Nanobody mutations against a Lactobacillaceae GTP cyclohydrolase

A lone histidine marks one edge of this binding site, a surface of mostly strands and loops on GTP cyclohydrolase from Lactobacillaceae (possibly one domain of the enzyme). All structures here are modeled, and every effect on binding is a prediction drawn from them.

Target: MFENNRNRFATYGVIAQIPGELIDQVWSIIDNNLQGIFPLGQTLAFQLTNHNGTISYDYIQDNDVVASFDTDFPSDPGYPDLLLAYDDGENQTILLPDEANNN

Starting nanobody: QVQLVESGGGLVQAGGSLRLSCAASGFTSGILKVRWYRQAPGKEREWVAAINWARGSAYYADSVKGRFTISRDNAKNTVYLQMNSLKPEDTAVYYCNVLRAINDVNPEDYWGQGTQVTVSA

Folding the sequences together gives this model.
Amino acid sequence: MFENNRNRFATYGVIAQIPGELIDQVWSIIDNNLQGIFPLGQTLAFQLTNHNGTISYDYIQDNDVVASFDTDFPSDPGYPDLLLAYDDGENQTILLPDEANNN
Amino acid sequence: QVQLVESGGGLVQAGGSLRLSCAASGFTSGILKVRWYRQAPGKEREWVAAINWARGSAYYADSVKGRFTISRDNAKNTVYLQMNSLKPEDTAVYYCNVLRAINDVNPEDYWGQGTQVTVSA
Repeated sequence: MFENNRNRFATYGVIAQIPGELIDQVWSIIDNNLQGIFPLGQTLAFQLTNHNGTISYDYIQDNDVVASFDTDFPSDPGYPDLLLAYDDGENQTILLPDEANNN
Repeated sequence: QVQLVESGGGLVQAGGSLRLSCAASGFTSGILKVRWYRQAPGKEREWVAAINWARGSAYYADSVKGRFTISRDNAKNTVYLQMNSLKPEDTAVYYCNVLRAINDVNPEDYWGQGTQVTVSA
């Protein structure tokens, strides 16, 4: 799952709330820090946290934070609490949790 | 089975201090953040402070930064909001909130019933 040989997307809801650089960071974390290290299922969950004024991504597996990844990007209270990455076997999409229920 | 109980509210004069408590039970896993919100009569509920559960880092709304401190006591499964230098505009019902991951992907918010804080001039 999440091999970097598929088309990658973000929903309008994600693009409207989060700068593209933070979206790109999710894909970078999947490709460089998760792939081959963690078993990756169809849906991945990332918590956005404010860690000393900048965004940190907490990767969630089995209801627990199993790894944290700091960024250089400033925190903003308007950012969502969570992002999901979803691989349907053809396309890979970053989306909000409430968008997963609107399929 | 999951319960949040706030306490520590009351009446205090401006410049005074209060410490709110949020006792959490029934949370065995999946806690992502614990947050405090407040709501004054006729106003929208507003975020006040948060603590990230995994790493324990805390952050605050600009209106309370430097005056309020969120913390946790691991021995009591309790989160605190220490409120110093209180102002009349801090008057509100204060709510504890837990953000929990359910099945890894569905976040759920759990809310307490609230505790009243009244700051007199």

Numbering is sequential along each chain. Mutations are always in the binder, and each candidate is compared with the parent sequence, the best design so far.

1. Tyr59Thr shortens a CDR2 residue that rests against target Asn50. The prediction gives the parent sequence a large advantage. No reliable pose emerges, perhaps because threonine cannot reach the surface the ring covers.

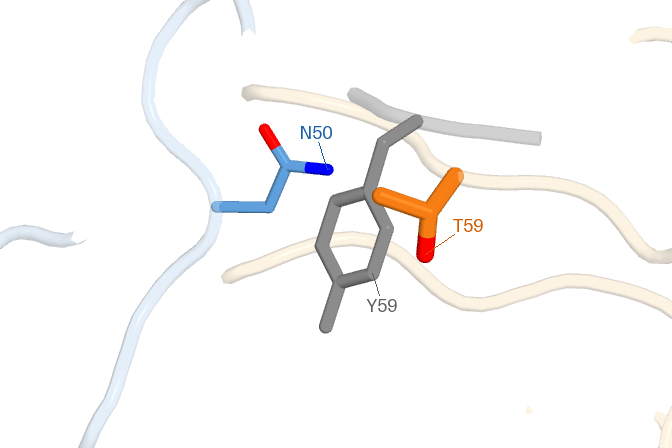
Tyr59Thr beside target Asn50, with the old side chain gray, the new one orange and target residues blue. In every panel, a dashed line is a polar contact in that particular model; only those that persist from model to model count as bonds in the text.

2. Leu32Ala trims a CDR1 contact with target Gln47 and Ile60, while Ser57Ile enlarges a CDR2 residue that grazes target Asn50 and His51. The pair is a heavy loser for predicted binding. Its placement is uncertain, and either lost packing or added bulk could be responsible.

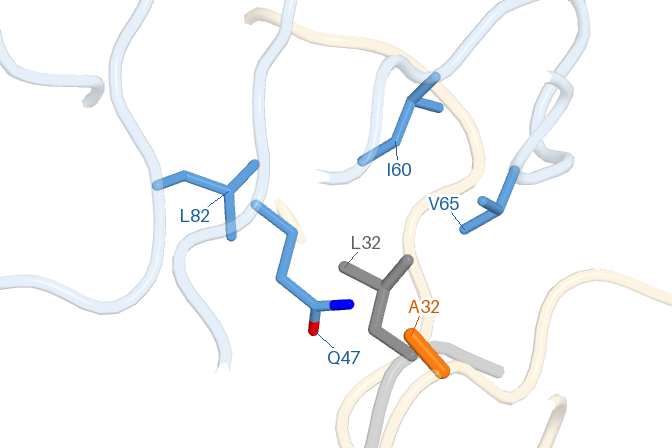
Leu32Ala, overlaid on the parent pose, near target Gln47 and Ile60.

3. Asp104Arg reverses a CDR3 charge that touches target Gln61 and Asp62 and hydrogen-bonds to the backbone of Asp62 and Asn63. The binder is expected to hold the target far less firmly. It finds no dependable pose. Although arginine removes the like-charge pairing with Asp62, it may be too long for this spot.

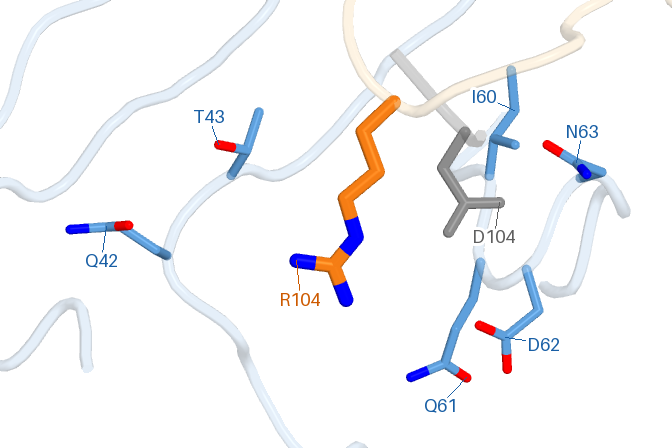
Asp104Arg beside target Gln61, Asp62 and Asn63.

4. Ile102Val and Val105Tyr alter CDR3, where Ile102 brushes target Asn63 and Val105 contacts target Thr43 and Leu84. Predicted binding surpasses that of the parent sequence, and both mutations carry forward. Val102 gains a backbone hydrogen bond to Asn63, Tyr105 keeps the same partners, and binder Asp104 stops packing against target Gln61. The ring may cover its patch better, though either mutation could supply the gain.

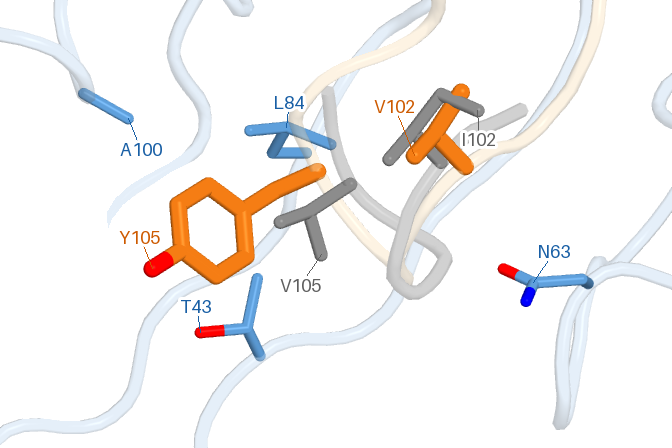
Ile102Val and Val105Tyr with target Thr43, Asn63 and Leu84.

5. Ser57Gln and Tyr59His replace a hydrogen bond partner of target His51 and the ring on target Asn50. The modeled comparison strongly favors the parent sequence. The candidate has no trustworthy pose, so its contacts cannot explain the loss.

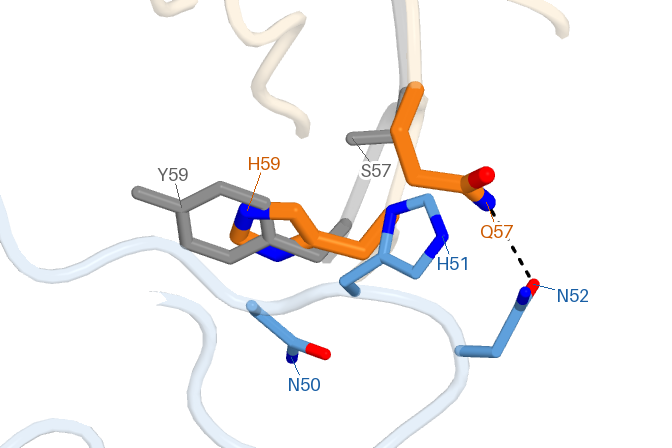
Ser57Gln and Tyr59His near target Asn50 and His51.

6. Leu32Phe puts an aromatic ring where leucine meets target Gln47 and Ile60. It is a decisive loser for predicted binding. No convincing pose results, suggesting that this position needs leucine's shape as well as its hydrophobicity.

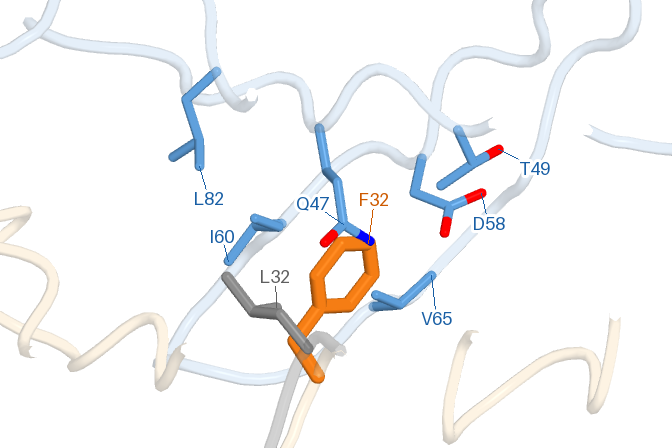
Leu32Phe, overlaid on the parent pose, near target Gln47, Ile60 and Val65.

7. Ala101Ile and Asp104Thr change CDR3 residues that respectively contact target Asn63 and now only skim the surface around target Asp62. The binder is predicted to hold the target more firmly, and this candidate becomes the parent sequence. Ile101 reaches target Ile60, Asn63 and Leu82. Thr104 also meets Ile60 and makes a backbone hydrogen bond to Asn63, while Val102 loses its own. Added hydrophobic packing and one less acid near Asp62 probably help, in unknown shares.

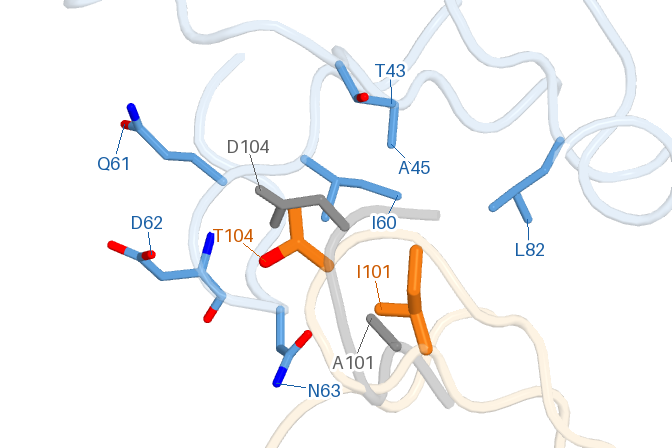
Ala101Ile and Asp104Thr with target Ile60, Asp62, Asn63 and Leu82.

8. Gly30Ser changes a CDR1 residue that barely reaches target Asn63. It comes with Arg55Glu in CDR2, where arginine hydrogen-bonds to target His51 and Ser56, leans on His51 and Ser68, and forms a salt bridge with Asp70. Computed binding trails far behind that of the parent sequence. The pose is unresolved. Repulsion between glutamate and Asp70 is plausible, but Ser30 may contribute.

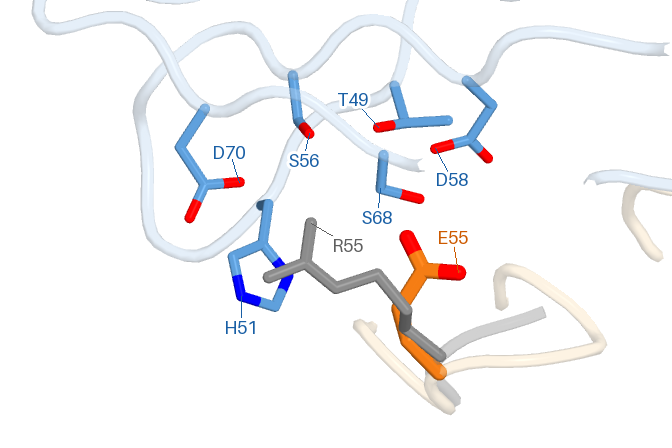
Arg55Glu, overlaid on the parent pose, near target His51, Ser56 and Asp70.

9. Ser57Asn replaces the serine bonded to target His51, and Ile101Ala removes the side chain spanning target Ile60, Asn63 and Leu82. The predicted advantage goes to the parent sequence by a wide margin. Asn57 bonds to the target's Asn50 backbone instead, and binder Asn52 shifts from that backbone to target Gln47 and Asp58. Ala101 retains only Asn63, so the new polar contacts may be poor compensation for lost hydrophobic packing.

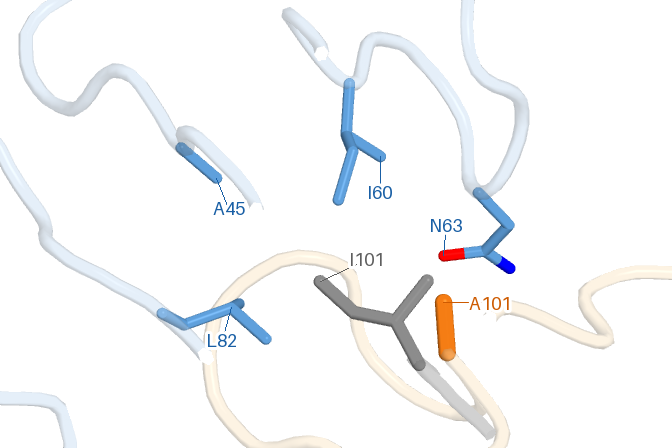
Ile101Ala beside target Ile60, Asn63 and Leu82.

10. Arg55Leu removes the charge paired with target Asp70, and Leu99Gln makes a CDR3 contact with target Asp81 polar. Together they are a major loser for modeled binding. No credible pose is found. Leucine cannot supply arginine's salt bridge or hydrogen bonds, a likely cost, though Gln99 may also matter.

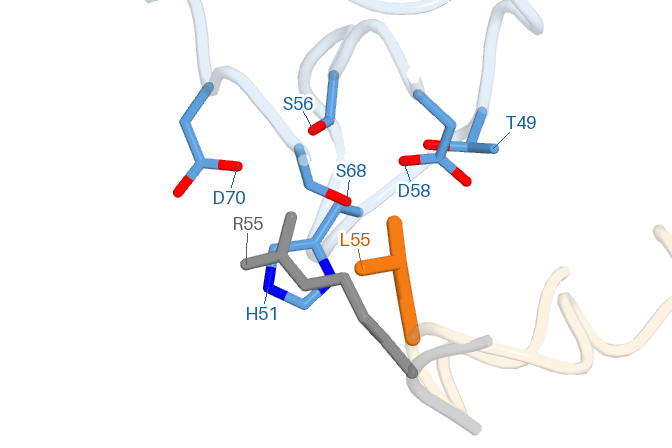
Arg55Leu, overlaid on the parent pose, near target His51, Ser56 and Asp70.

11. Leu32Gln changes the contact with target Gln47 and Ile60, while Ala54Arg enlarges a CDR2 residue against target Val65. The binder is expected to hold the target much less firmly. Its position is undetermined, but both mutations bring polar groups toward hydrophobic side chains, which may be unfavorable.

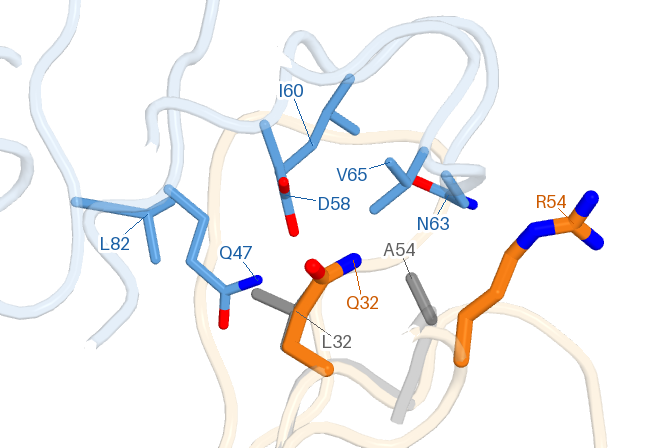
Leu32Gln and Ala54Arg, overlaid on the parent pose, near target Gln47, Ile60 and Val65.

12. Arg55Leu and Tyr59Gln replace the partners of target Asp70 and Asn50, respectively. Predicted binding falls well short of that of the parent sequence. There is no reliable pose. Both positions also change in earlier unfavorable candidates, so either mutation could account for this.

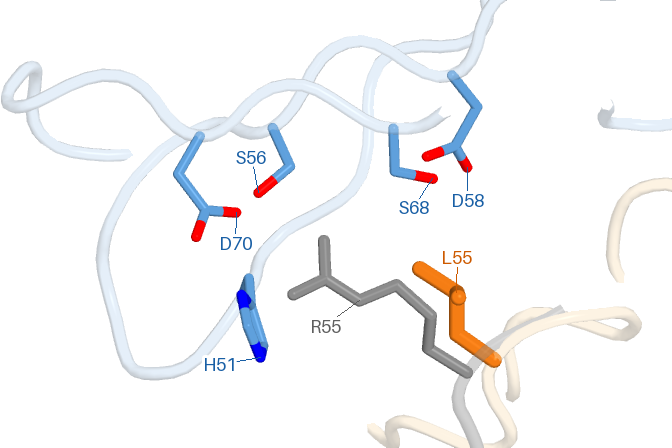
Arg55Leu near target His51, Ser68 and Asp70.

13. Tyr105Asp replaces a ring that lies against target Thr43 and Leu84 and, in this parent, hydrogen-bonds to the Thr43 backbone. The computed comparison heavily favors the parent sequence. Asp105 only grazes target Leu84 and Pro97, and binder Ile101, Asn103 and Thr104 all lose contacts. A short, charged side chain apparently suits this patch poorly and loosens the surrounding loop.

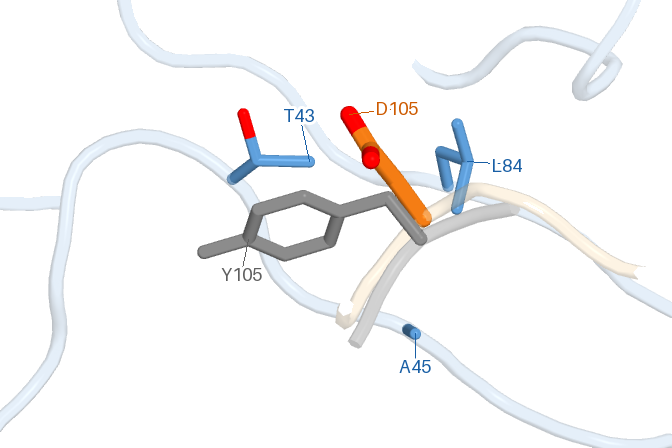
Tyr105Asp beside target Thr43 and Leu84.

14. Asn103Ser and Pro107Leu alter CDR3, where Asn103 makes a backbone hydrogen bond to target Asn63 and Pro107 contacts target Leu82 and Pro97. The pair is a loser for predicted binding. Ser103 scarcely meets Asn63, Leu107 keeps only Leu82, and binder Thr104 loses its hold on target Ile60 and Asn63. Proline's rigidity may help shape the loop, although its effect is not isolated.

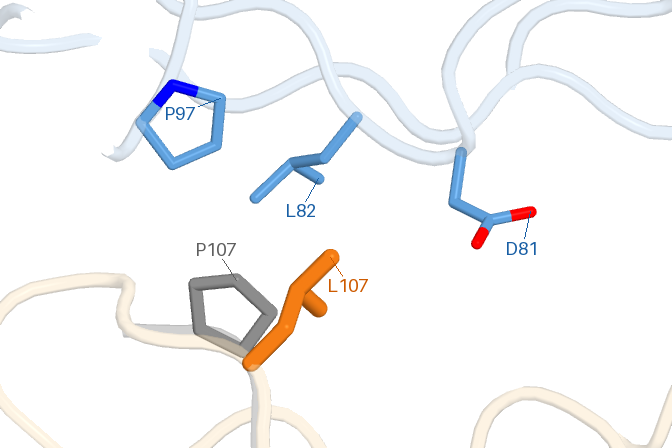
Pro107Leu beside target Leu82 and Pro97.

15. Arg35Asn removes a CDR1 salt bridge to target Asp81. The modeled binder holds the target more firmly, and the mutation carries forward. Asn35 makes no lasting target contact. Binder Leu32 gains a backbone hydrogen bond to target Gln47, and Ser57 settles against target His51. Binder Lys33 loses contacts with target Gln47 and Leu48 but still pairs with Asp81. The arginine may be redundant, with its removal letting the loops seat better.

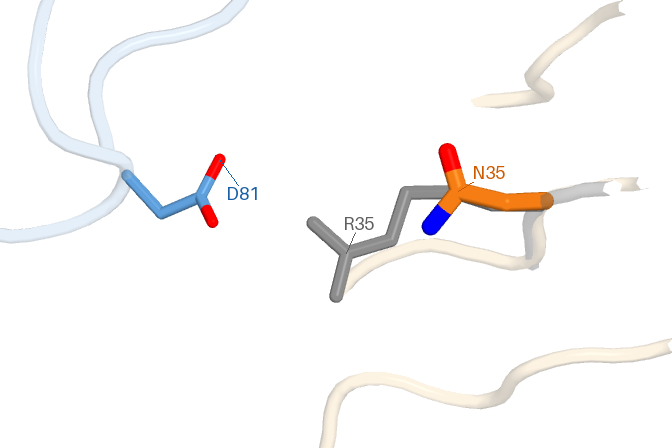
Arg35Asn near target Asp81.

16. Ser57Tyr enlarges the residue that touches and hydrogen-bonds to target His51, while Asn103Gln lengthens one whose backbone bonds to target Asn63. Predicted binding lags far behind that of the parent sequence. Tyr57 still touches His51, but both it and binder Arg55 lack hydrogen bonds to that residue, and Gln103 only brushes Asn63. Despite new contacts elsewhere, the ring may disturb the CDR2 network, with Gln103 possibly adding to the loss.

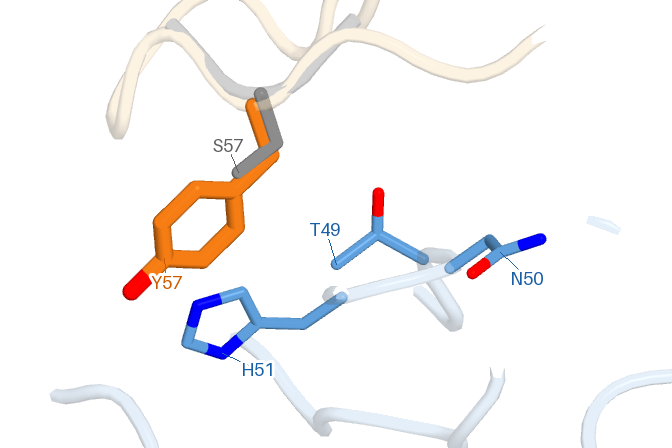
Ser57Tyr beside target Thr49, Asn50 and His51.

Candidate 15 is the best overall, carrying Arg35Asn, Ala101Ile, Ile102Val, Asp104Thr and Val105Tyr. Its modeled interface is confident, and its predicted binding is far better than that of the starting nanobody.

Final nanobody: QVQLVESGGGLVQAGGSLRLSCAASGFTSGILKVNWYRQAPGKEREWVAAINWARGSAYYADSVKGRFTISRDNAKNTVYLQMNSLKPEDTAVYYCNVLRIVNTYNPEDYWGQGTQVTVSA

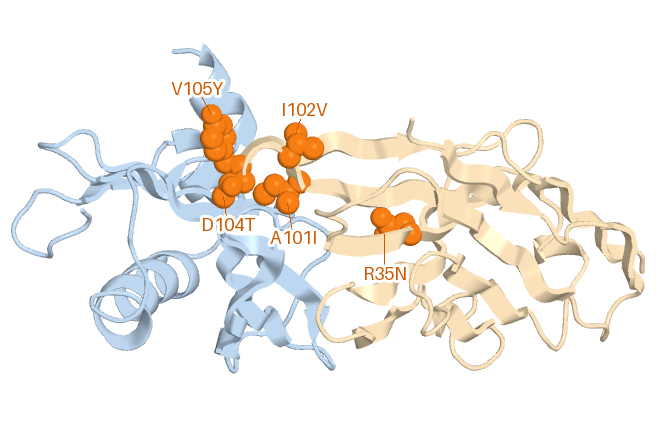
The final complex, with the target pale blue, the binder pale orange and side chains that differ from the start as orange spheres.

For this target, the predictions favor a CDR3 that covers the hydrophobic surface: binder Ile101 and neutral Thr104 on target Ile60, Tyr105 on target Thr43 and Leu84, and Pro107 on target Leu82 and Pro97. Backbone hydrogen bonds from binder Asn103 and Thr104 to target Asn63 accompany that packing.

In CDR2, they favor Arg55 reaching target His51 and Asp70, a small Ser57 beside His51, and Tyr59 over target Asn50, though positions 55 and 57 change only in paired mutations. In CDR1, leucine at 32 suits target Gln47 and Ile60, and Lys33 appears to be a sufficient partner for target Asp81, with asparagine preferred to arginine at 35. The clearest substitutions to avoid, each unfavorable alone in the models, are phenylalanine at 32, threonine at 59, arginine at 104 and aspartate at 105.